Q: The target is a DNA transformation protein from Vibrio, possibly just one domain of it: MRAALEVAKAERETQAQAKPDRLKDLPNLRLATERMLKKAGIDTVESLQTLGSVEAYKAVQRTHTAEVSLELLWALEGAIEGKHWSVIPQNRRDELLRHL

The starting design is a 90-residue minibinder: SMSPEEKVEAAEEALERAESGDEEAIREALSVVREVLREIAGSVSEEYKEIVRVNGKIIRVVKKPREFEDKVLKLEFSLNHLEYLLEKMA

Structure prediction before any mutation:
Amino acid sequence: MRAALEVAKAERETQAQAKPDRLKDLPNLRLATERMLKKAGIDTVESLQTLGSVEAYKAVQRTHTAEVSLELLWALEGAIEGKHWSVIPQNRRDELLRHL
Amino acid sequence: SMSPEEKVEAAEEALERAESGDEEAIREALSVVREVLREIAGSVSEEYKEIVRVNGKIIRVVKKPREFEDKVLKLEFSLNHLEYLLEKMA
């Protein structure tokens, strides 16, 4: 009984490590972008996915002293959707902008 | 050896040449930006702190100047864009 639970726990941990763990490993996101997100309190892939691109962008803007480029908003949306930021259609971008 | 700031400037110059749309210039810019981002990763991953000294004594540590961080972020976005452009050309 206990040995089986230890094996199941180990398998779950191994499977979690096979998926992207870091924000910088998502599309469009890299080390400096990950660091900026972490400063804003967004430090896991799960937390970004739950929060969404618009709220994540707002959180970064609140912790940054100057204007944050909209390129970050597109990068975040792409990262959540698993897509390169450049393929986000204009109507989707307009929708995101309306919720800022 | 170049400072992190000088490396960023070299990458920016390569990006300016790539604005022409020339495929070879775009490939060069991708190579340069990737290498620069790799070389300065340590500088990005550390907390960049400006040390304030009074009479030789450290009294405060503050974050690195914002312009450098913004330039590095722009290089990351530019790299994403260059990858897209080359994919479209293939």

Where do they meet?

A: Mainly along the binder's third helix. On the target, Leu31, Ala32, Thr33, Met36 and Leu72 offer a largely nonpolar patch, bordered by Arg30, Arg35, Lys39, His64 and Glu71, with His84 and Trp85 at one end. All structures and binding outcomes here are computed, and none has been measured. Each variant is compared with the baseline, the best design so far, and every swap is in the binder.

Q: Take Ser45Ala + Glu76Lys. Ser45 grazes the target's Leu31, while Glu76 lies against Arg30 and hydrogen-bonds to the backbone of Leu31, Ala32 and Thr33. Is this variant predicted to hold on as well as before?

A: No, far less well, with no reliable bound structure. Lysine cannot accept hydrogen bonds from backbone amides and brings positive charge toward Arg30, making it the likelier cause.

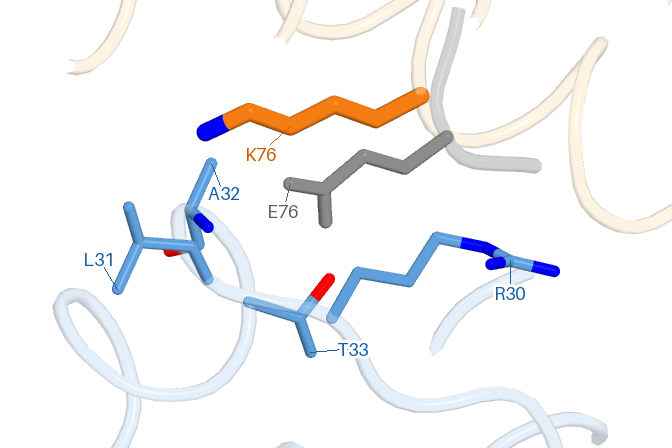
Glu76Lys overlaid on the baseline pose near target Arg30 to Thr33, with the old side chain gray, the new one orange and target residues blue. Only one of the repeated predictions is pictured each time, with dashes for its possible hydrogen bonds; the text counts only contacts that most of the models share.

Q: In Arg66Ala + Leu73Glu, Arg66 hydrogen-bonds to the target's His64, and Leu73 rests on Ala32, Thr33 and Met36. Does the variant lose predicted affinity?

A: Yes, a great deal, and its placement becomes uncertain. Burying a charge against that nonpolar patch is probably costly, though losing the arginine may contribute.

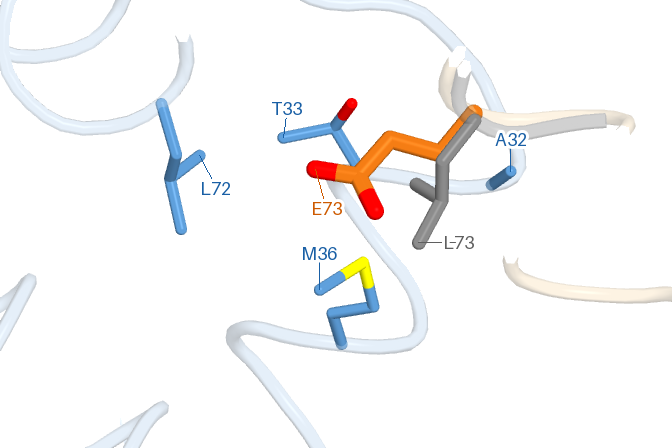
Leu73Glu with target Ala32, Thr33, Met36 and Leu72.

Q: Consider Lys63Ala + Arg66Ala + Phe77Asp + His81Asp. Lys63 has no steady partner, Arg66 reaches the target's His64, Phe77 sits on Glu71 and Leu72, and His81 on Trp85. What affinity change is expected?

A: A large decrease, with no dependable docking. Small acids presumably replace the two rings poorly, especially near the negative Glu71.

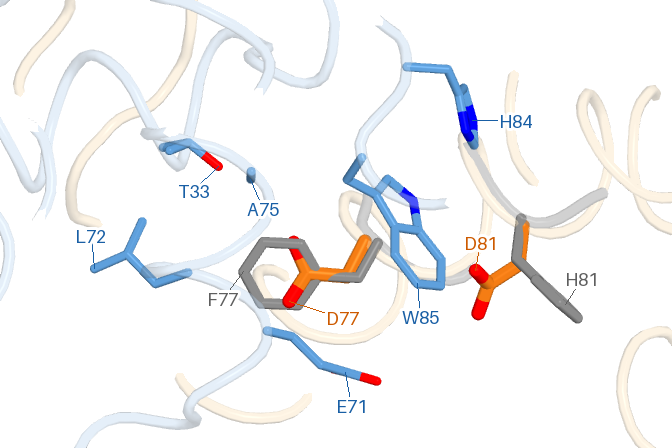
Phe77Asp and His81Asp overlaid on the baseline pose, near target Glu71, Leu72 and Trp85.

Q: Arg66Asn + Glu76Val changes the partners of the target's His64 and its Leu31 to Thr33 backbone. Is the modelled association less stable?

A: Yes, much less, and no clear arrangement emerges. Valine has no polar group to offer that backbone, a plausible cause, though the swaps are not separated.

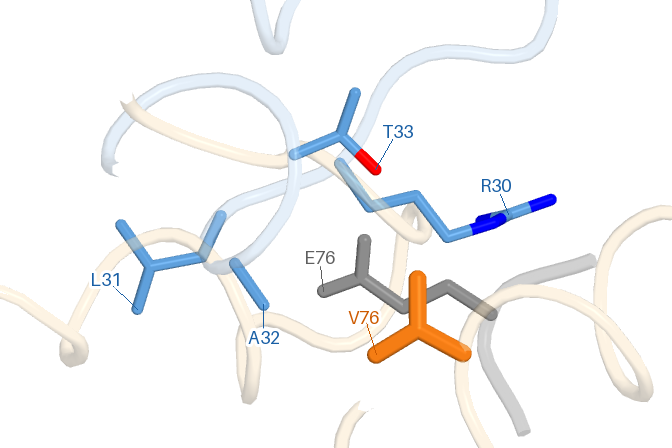
Glu76Val overlaid on the baseline pose, beside target Arg30 to Thr33.

Q: In Glu46Lys + Glu69Arg + Glu76Val + Tyr84Ser, Glu46 brushes the target's Arg35, Glu69 pairs with Lys39, Glu76 grips the backbone, and Tyr84 covers His84 and Ser86. True or false: predicted binding changes very little.

A: False; it deteriorates sharply, leaving no trustworthy pose. Besides giving up Glu76, the variant presents new positive charges to Arg35 and Lys39, which may repel them.

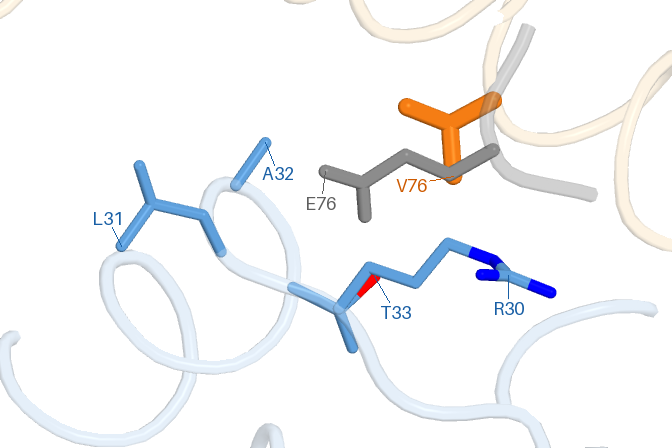
Glu76Val overlaid on the baseline pose, with target Arg30, Leu31, Ala32 and Thr33.

Q: With Ala41Glu + Leu73Ile, Ala41 in the second helix just reaches the target's Leu31, and Leu73 covers Ala32, Thr33 and Met36. Does the modelled variant hold on as well?

A: Yes, and even better, so it becomes the baseline. Glu41 now leans on Leu31, and Ile73 stays on Ala32 and Met36. A longer reach at 41 or a snugger fit at 73 could be responsible.

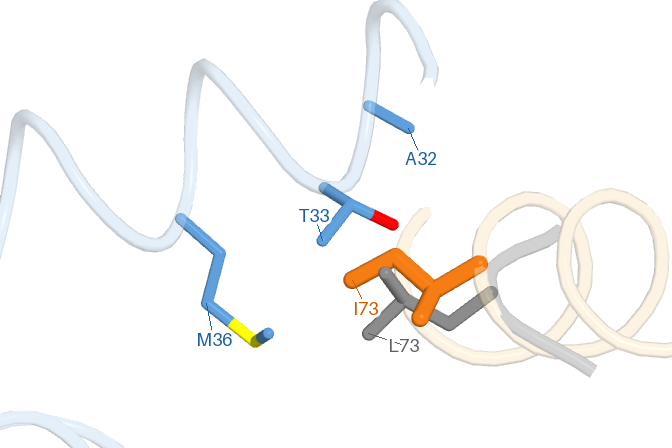
Leu73Ile with target Ala32, Thr33 and Met36.

Q: Pro65Leu alters the loop just before the third helix, where the proline has no lasting target contact. Is affinity predicted to be lost?

A: Yes, heavily, and the binder has no settled position. The contacts don't explain this. Proline's rigid backbone may help set up the helix that follows.

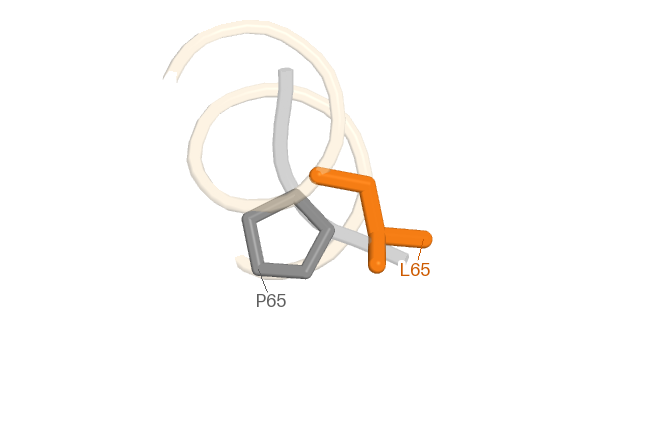
Pro65Leu, with no target residue near enough to draw.

Q: Take Glu41Asp + Tyr48Trp + Arg66Gln + Asn80Ser. Glu41 touches the target's Leu31, and Tyr48 has no steady partner. Arg66 bonds to His64 and Thr65 but lies near Lys39, while Asn80 bonds to Asn28, Arg30 and His84. What is the expected affinity change?

A: An increase, and all four swaps carry forward. Asp41 stays on Leu31, Trp48 skims Arg35, Gln66 keeps the His64 bond, and Ser80 makes only light contact. The binder's Phe77 gains Thr33, Ala75 and a backbone hydrogen bond with Trp85, while Val44 loses contacts and Glu69 leaves Lys39. Less repulsion at 66 or closer seating of the helix might explain the gain, but no swap is isolated.

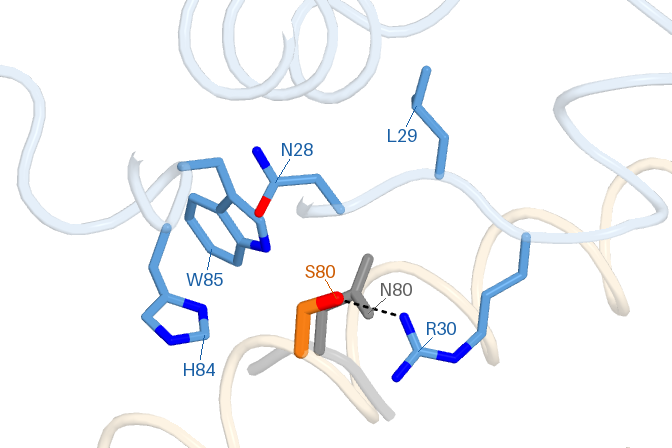
Asn80Ser with target Asn28, Arg30, His84 and Trp85.

Q: Glu69Gln replaces an acid that now forms a salt bridge with the target's Arg35. Does it make the predicted association less stable?

A: No, it becomes far more stable, and this is the new baseline. Gln69 only grazes Lys39, but the binder's Asp41 takes over Arg35, Trp48 settles on Ala32, and Ser80 gains a backbone hydrogen bond with His84. Removing the charge seems to free Arg35 for a better-placed partner.

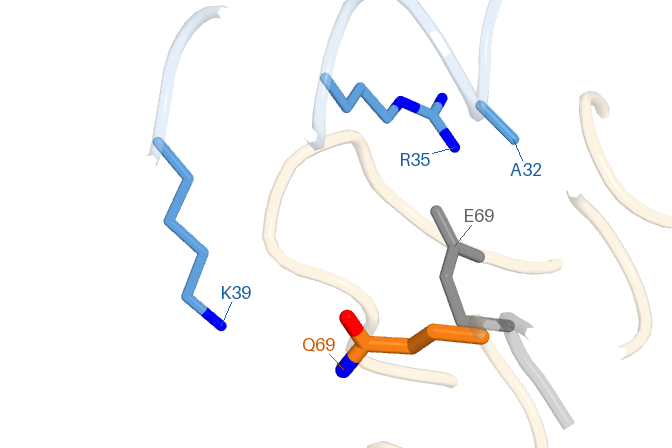
Glu69Gln with target Ala32, Arg35 and Lys39.

Q: In Ser45Asp + Leu79Tyr + His81Asp + Glu83Asp, Ser45 skims the target's Arg35, Leu79 rests on Arg30, His81 meets His84 and Trp85, and Glu83 pairs with Arg30. True or false: computed binding hardly changes.

A: False; it is far worse, with no convincing complex. Asp81 lacks a ring to lay on Trp85, and the shorter Asp83 may miss Arg30.

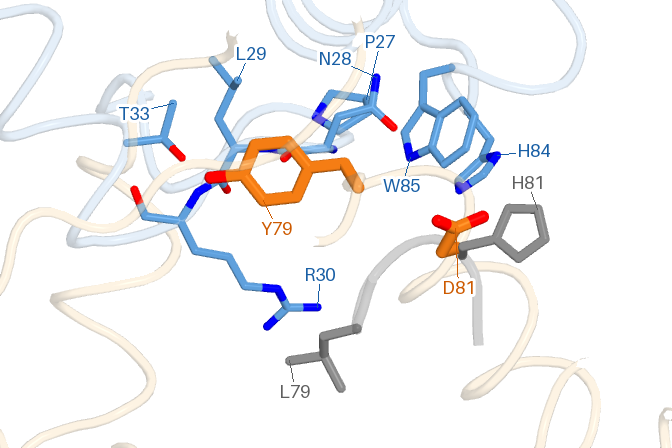
Leu79Tyr and His81Asp overlaid on the baseline pose, near target Arg30, His84 and Trp85.

Q: Asp70Ala removes a side chain that hydrogen-bonds to the target's His64. Is the variant expected to hold on as well?

A: No, much less well. Ala70 makes no steady contact, the binder's Gln66 shifts its bond from His64 to Thr65, and Trp48 leaves Ala32. Since this swap comes alone, Asp70 appears to anchor that end of the helix.

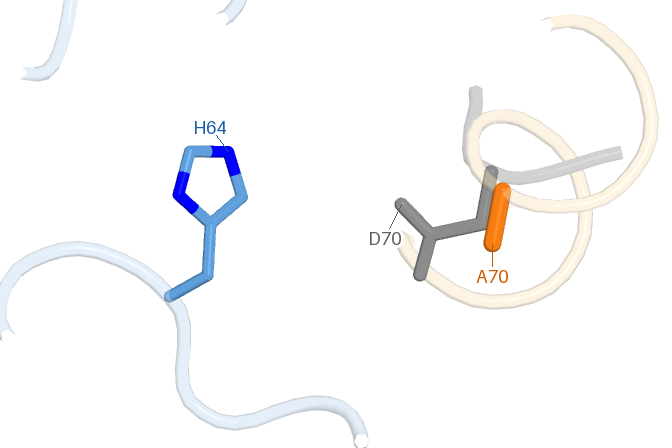
Asp70Ala with target His64.

Q: For Trp48Ile + Pro65Glu + Gln66Ala + Ile73Glu, Trp48 sits on the target's Ala32, Pro65 has no steady contact, Gln66 bonds to His64, and Ile73 covers Ala32, Thr33 and Met36. Does predicted affinity fall?

A: Yes, steeply, and the binding mode is unresolved. Charge on the nonpolar patch and loss of the proline are both suspects.

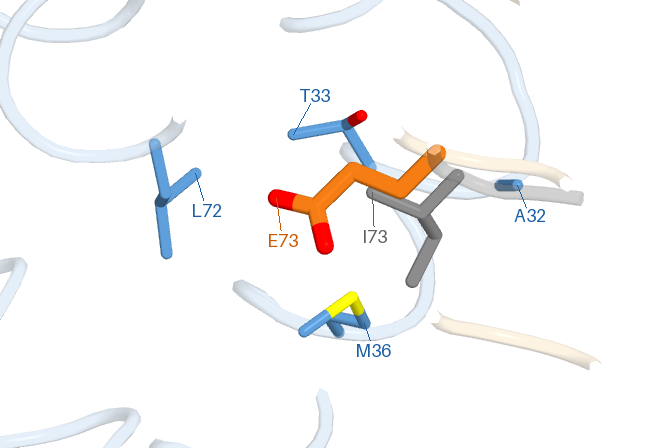
Ile73Glu with target Ala32, Thr33, Met36 and Leu72.

Q: Ile73Val + Glu76Ser shortens the residue on the target's Ala32, Thr33 and Met36, and the one bonded to the Leu31 to Thr33 backbone. What affinity change is expected?

A: A decrease. Val73 keeps the same partners. Ser76 still touches Arg30 and bonds to Thr33 but loses the backbone bonds, and the binder's Asp41 and Glu46 let go of Arg35. New bonds from Val44 to Arg35 and Gln66 to Lys39 apparently cannot compensate. Serine's short reach is the likelier problem.

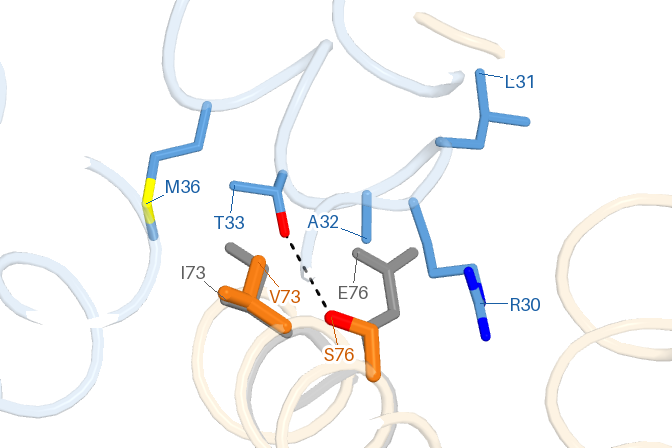
Ile73Val and Glu76Ser with target Arg30 to Thr33 and Met36.

Q: In Ser45Ala + Glu46Val + Ile73Gly + Glu83Leu, Ser45 and Glu46 border the target's Arg35, Ile73 covers the Met36 patch, and Glu83 pairs with Arg30. Is the computed association less stable?

A: Yes, far less, with no credible docking. Glycine probably leaves a hollow and loosens the helix, while both arginines lose an acidic neighbor.

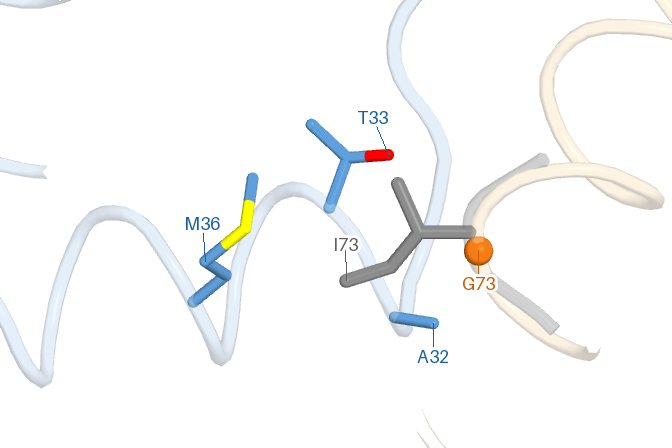
Ile73Gly overlaid on the baseline pose, with target Ala32, Thr33 and Met36.

Q: Gln66Arg + Glu76Pro replaces the binder's links from Gln66 to His64 and from Glu76 to the target backbone. True or false: predicted binding stays much the same.

A: False; it deteriorates greatly, and no firm pose remains. Proline gives up the carboxylate and probably distorts the helix. Arg66 may add repulsion, though earlier baselines dock with it.

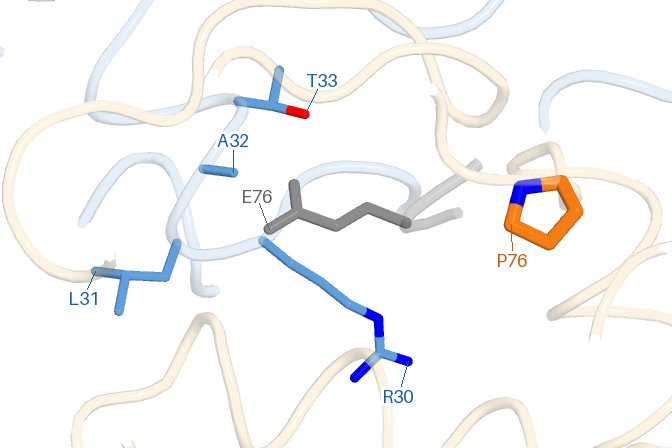
Glu76Pro overlaid on the baseline pose, beside target Arg30 to Thr33.

Q: With Trp48Phe + Ile73Glu + Lys74Leu + Ser80Asp, Trp48 and Ile73 share the target's Ala32, Lys74 pairs with Glu71, and Ser80 has a backbone bond with His84. Does the modelled variant hold on as well?

A: No, far less well, and its placement is unreliable. Acid at 73 again accompanies a large loss, and removing the Glu71 salt bridge may add to it.

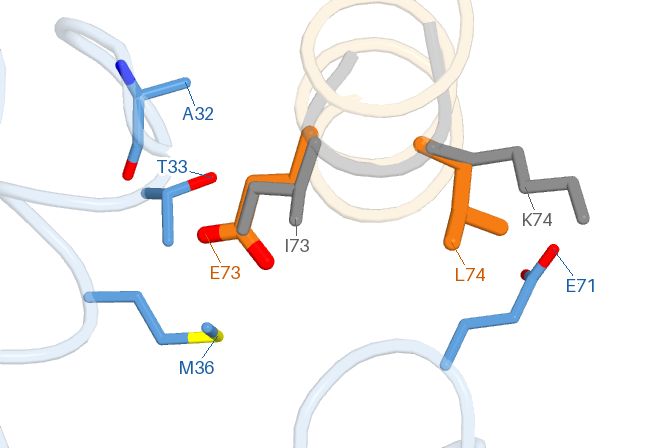
Ile73Glu and Lys74Leu overlaid on the baseline pose, with target Ala32, Thr33, Met36 and Glu71.

Q: Phe77Trp enlarges a ring nestled among the target's Thr33, Glu71, Leu72 and Ala75. Does the variant lose predicted affinity?

A: Yes, a lot. Trp77 bonds to Thr33 and touches Met36 and Leu72, but loses Glu71, Ala75 and the backbone bond with Trp85. The binder's Gln69 gains a bond to Lys39, while the Asp41 and Lys74 salt bridges break. The pocket seems too tight for the larger ring.

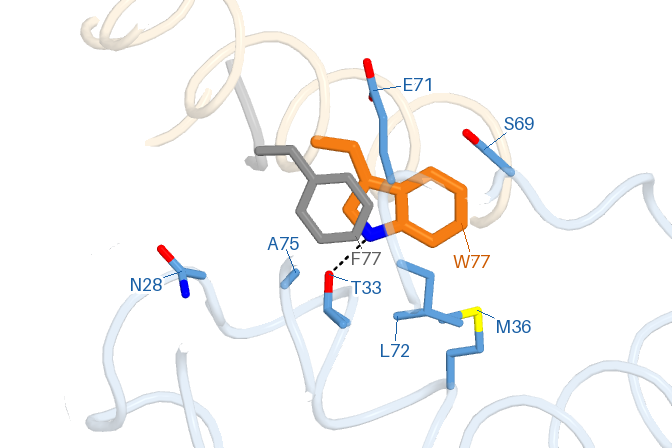
Phe77Trp with target Thr33, Met36, Glu71, Leu72 and Ala75.

Q: In Trp48Asp + Ile73Phe + Phe77Asp + Ser80Glu, Trp48 and Ile73 touch the target's Ala32, Phe77 fills the pocket by Leu72, and Ser80 meets His84. What is the expected affinity change?

A: A large decrease, without a well-defined complex. Acids replace two aromatic contacts, and phenylalanine may crowd position 73, so several causes are plausible.

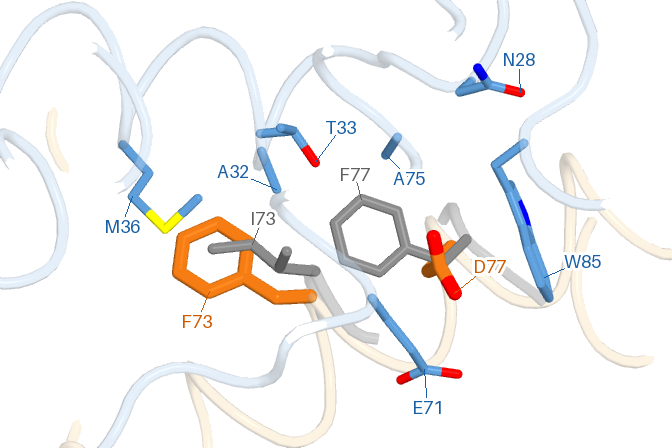
Ile73Phe and Phe77Asp overlaid on the baseline pose, near target Ala32, Met36, Glu71 and Ala75.

Q: For Asp41Ala + Ile73Phe + Ser80Glu + His81Asp, Asp41 pairs with the target's Arg35, Ile73 covers the Met36 patch, Ser80 meets His84, and His81 lies on His84 and Trp85. Is the predicted association less stable?

A: Yes, much less, and the pose is uncertain. Alanine cannot form the salt bridge, and adjacent acids may suit the target's rings poorly.

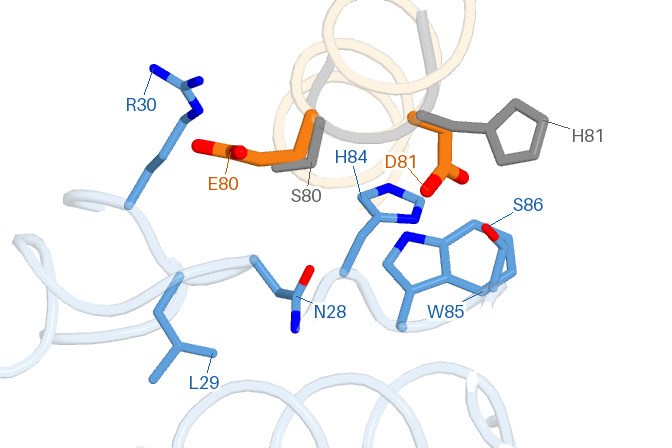
Ser80Glu and His81Asp overlaid on the baseline pose, near target Arg30, His84 and Trp85.

Q: Which design is best overall?

A: The baseline reached with Glu69Gln, which has a confidently modelled interface and is predicted to bind far better than the start. It carries Ala41Asp + Tyr48Trp + Arg66Gln + Glu69Gln + Leu73Ile + Asn80Ser.

Its sequence is: SMSPEEKVEAAEEALERAESGDEEAIREALSVVREVLREIDGSVSEEWKEIVRVNGKIIRVVKKPQEFQDKVIKLEFSLSHLEYLLEKMA

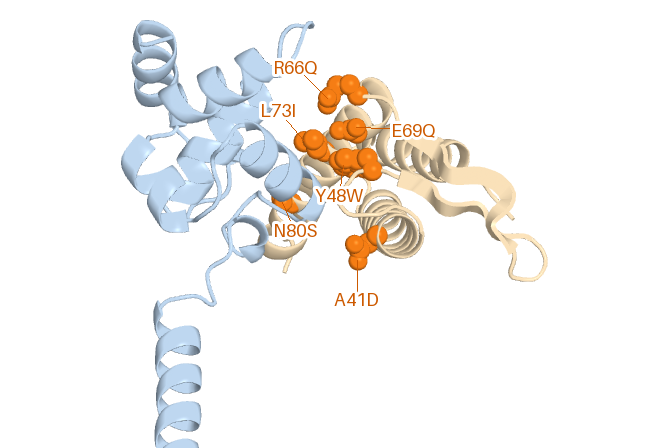
The whole final complex, target pale blue and binder pale orange, with side chains that differ from the start as orange spheres.

Q: What does this target want from a binder?

A: The predictions favor a helix with a medium aliphatic residue at 73 over the target's Ala32 and Met36, phenylalanine at 77 by Leu72 and Ala75, and glutamate at 76 reaching the Leu31 to Thr33 backbone. They favor Asp70 and Gln66 at the target's His64, with a neutral amide at 69. Around that core, the preferred design pairs its Asp41 with Arg35, Lys74 with Glu71 and Glu83 with Arg30. Its Trp48 rests on Ala32, and its Ser80, His81 and Tyr84 meet the target's His84 region.

Single swaps argue against tryptophan at 77, alanine at 70, leucine in place of Pro65 and glutamate at 69. Combined swaps suggest, less firmly, avoiding acids at 73, 77 and 81, glycine or phenylalanine at 73, and the loss of Glu76.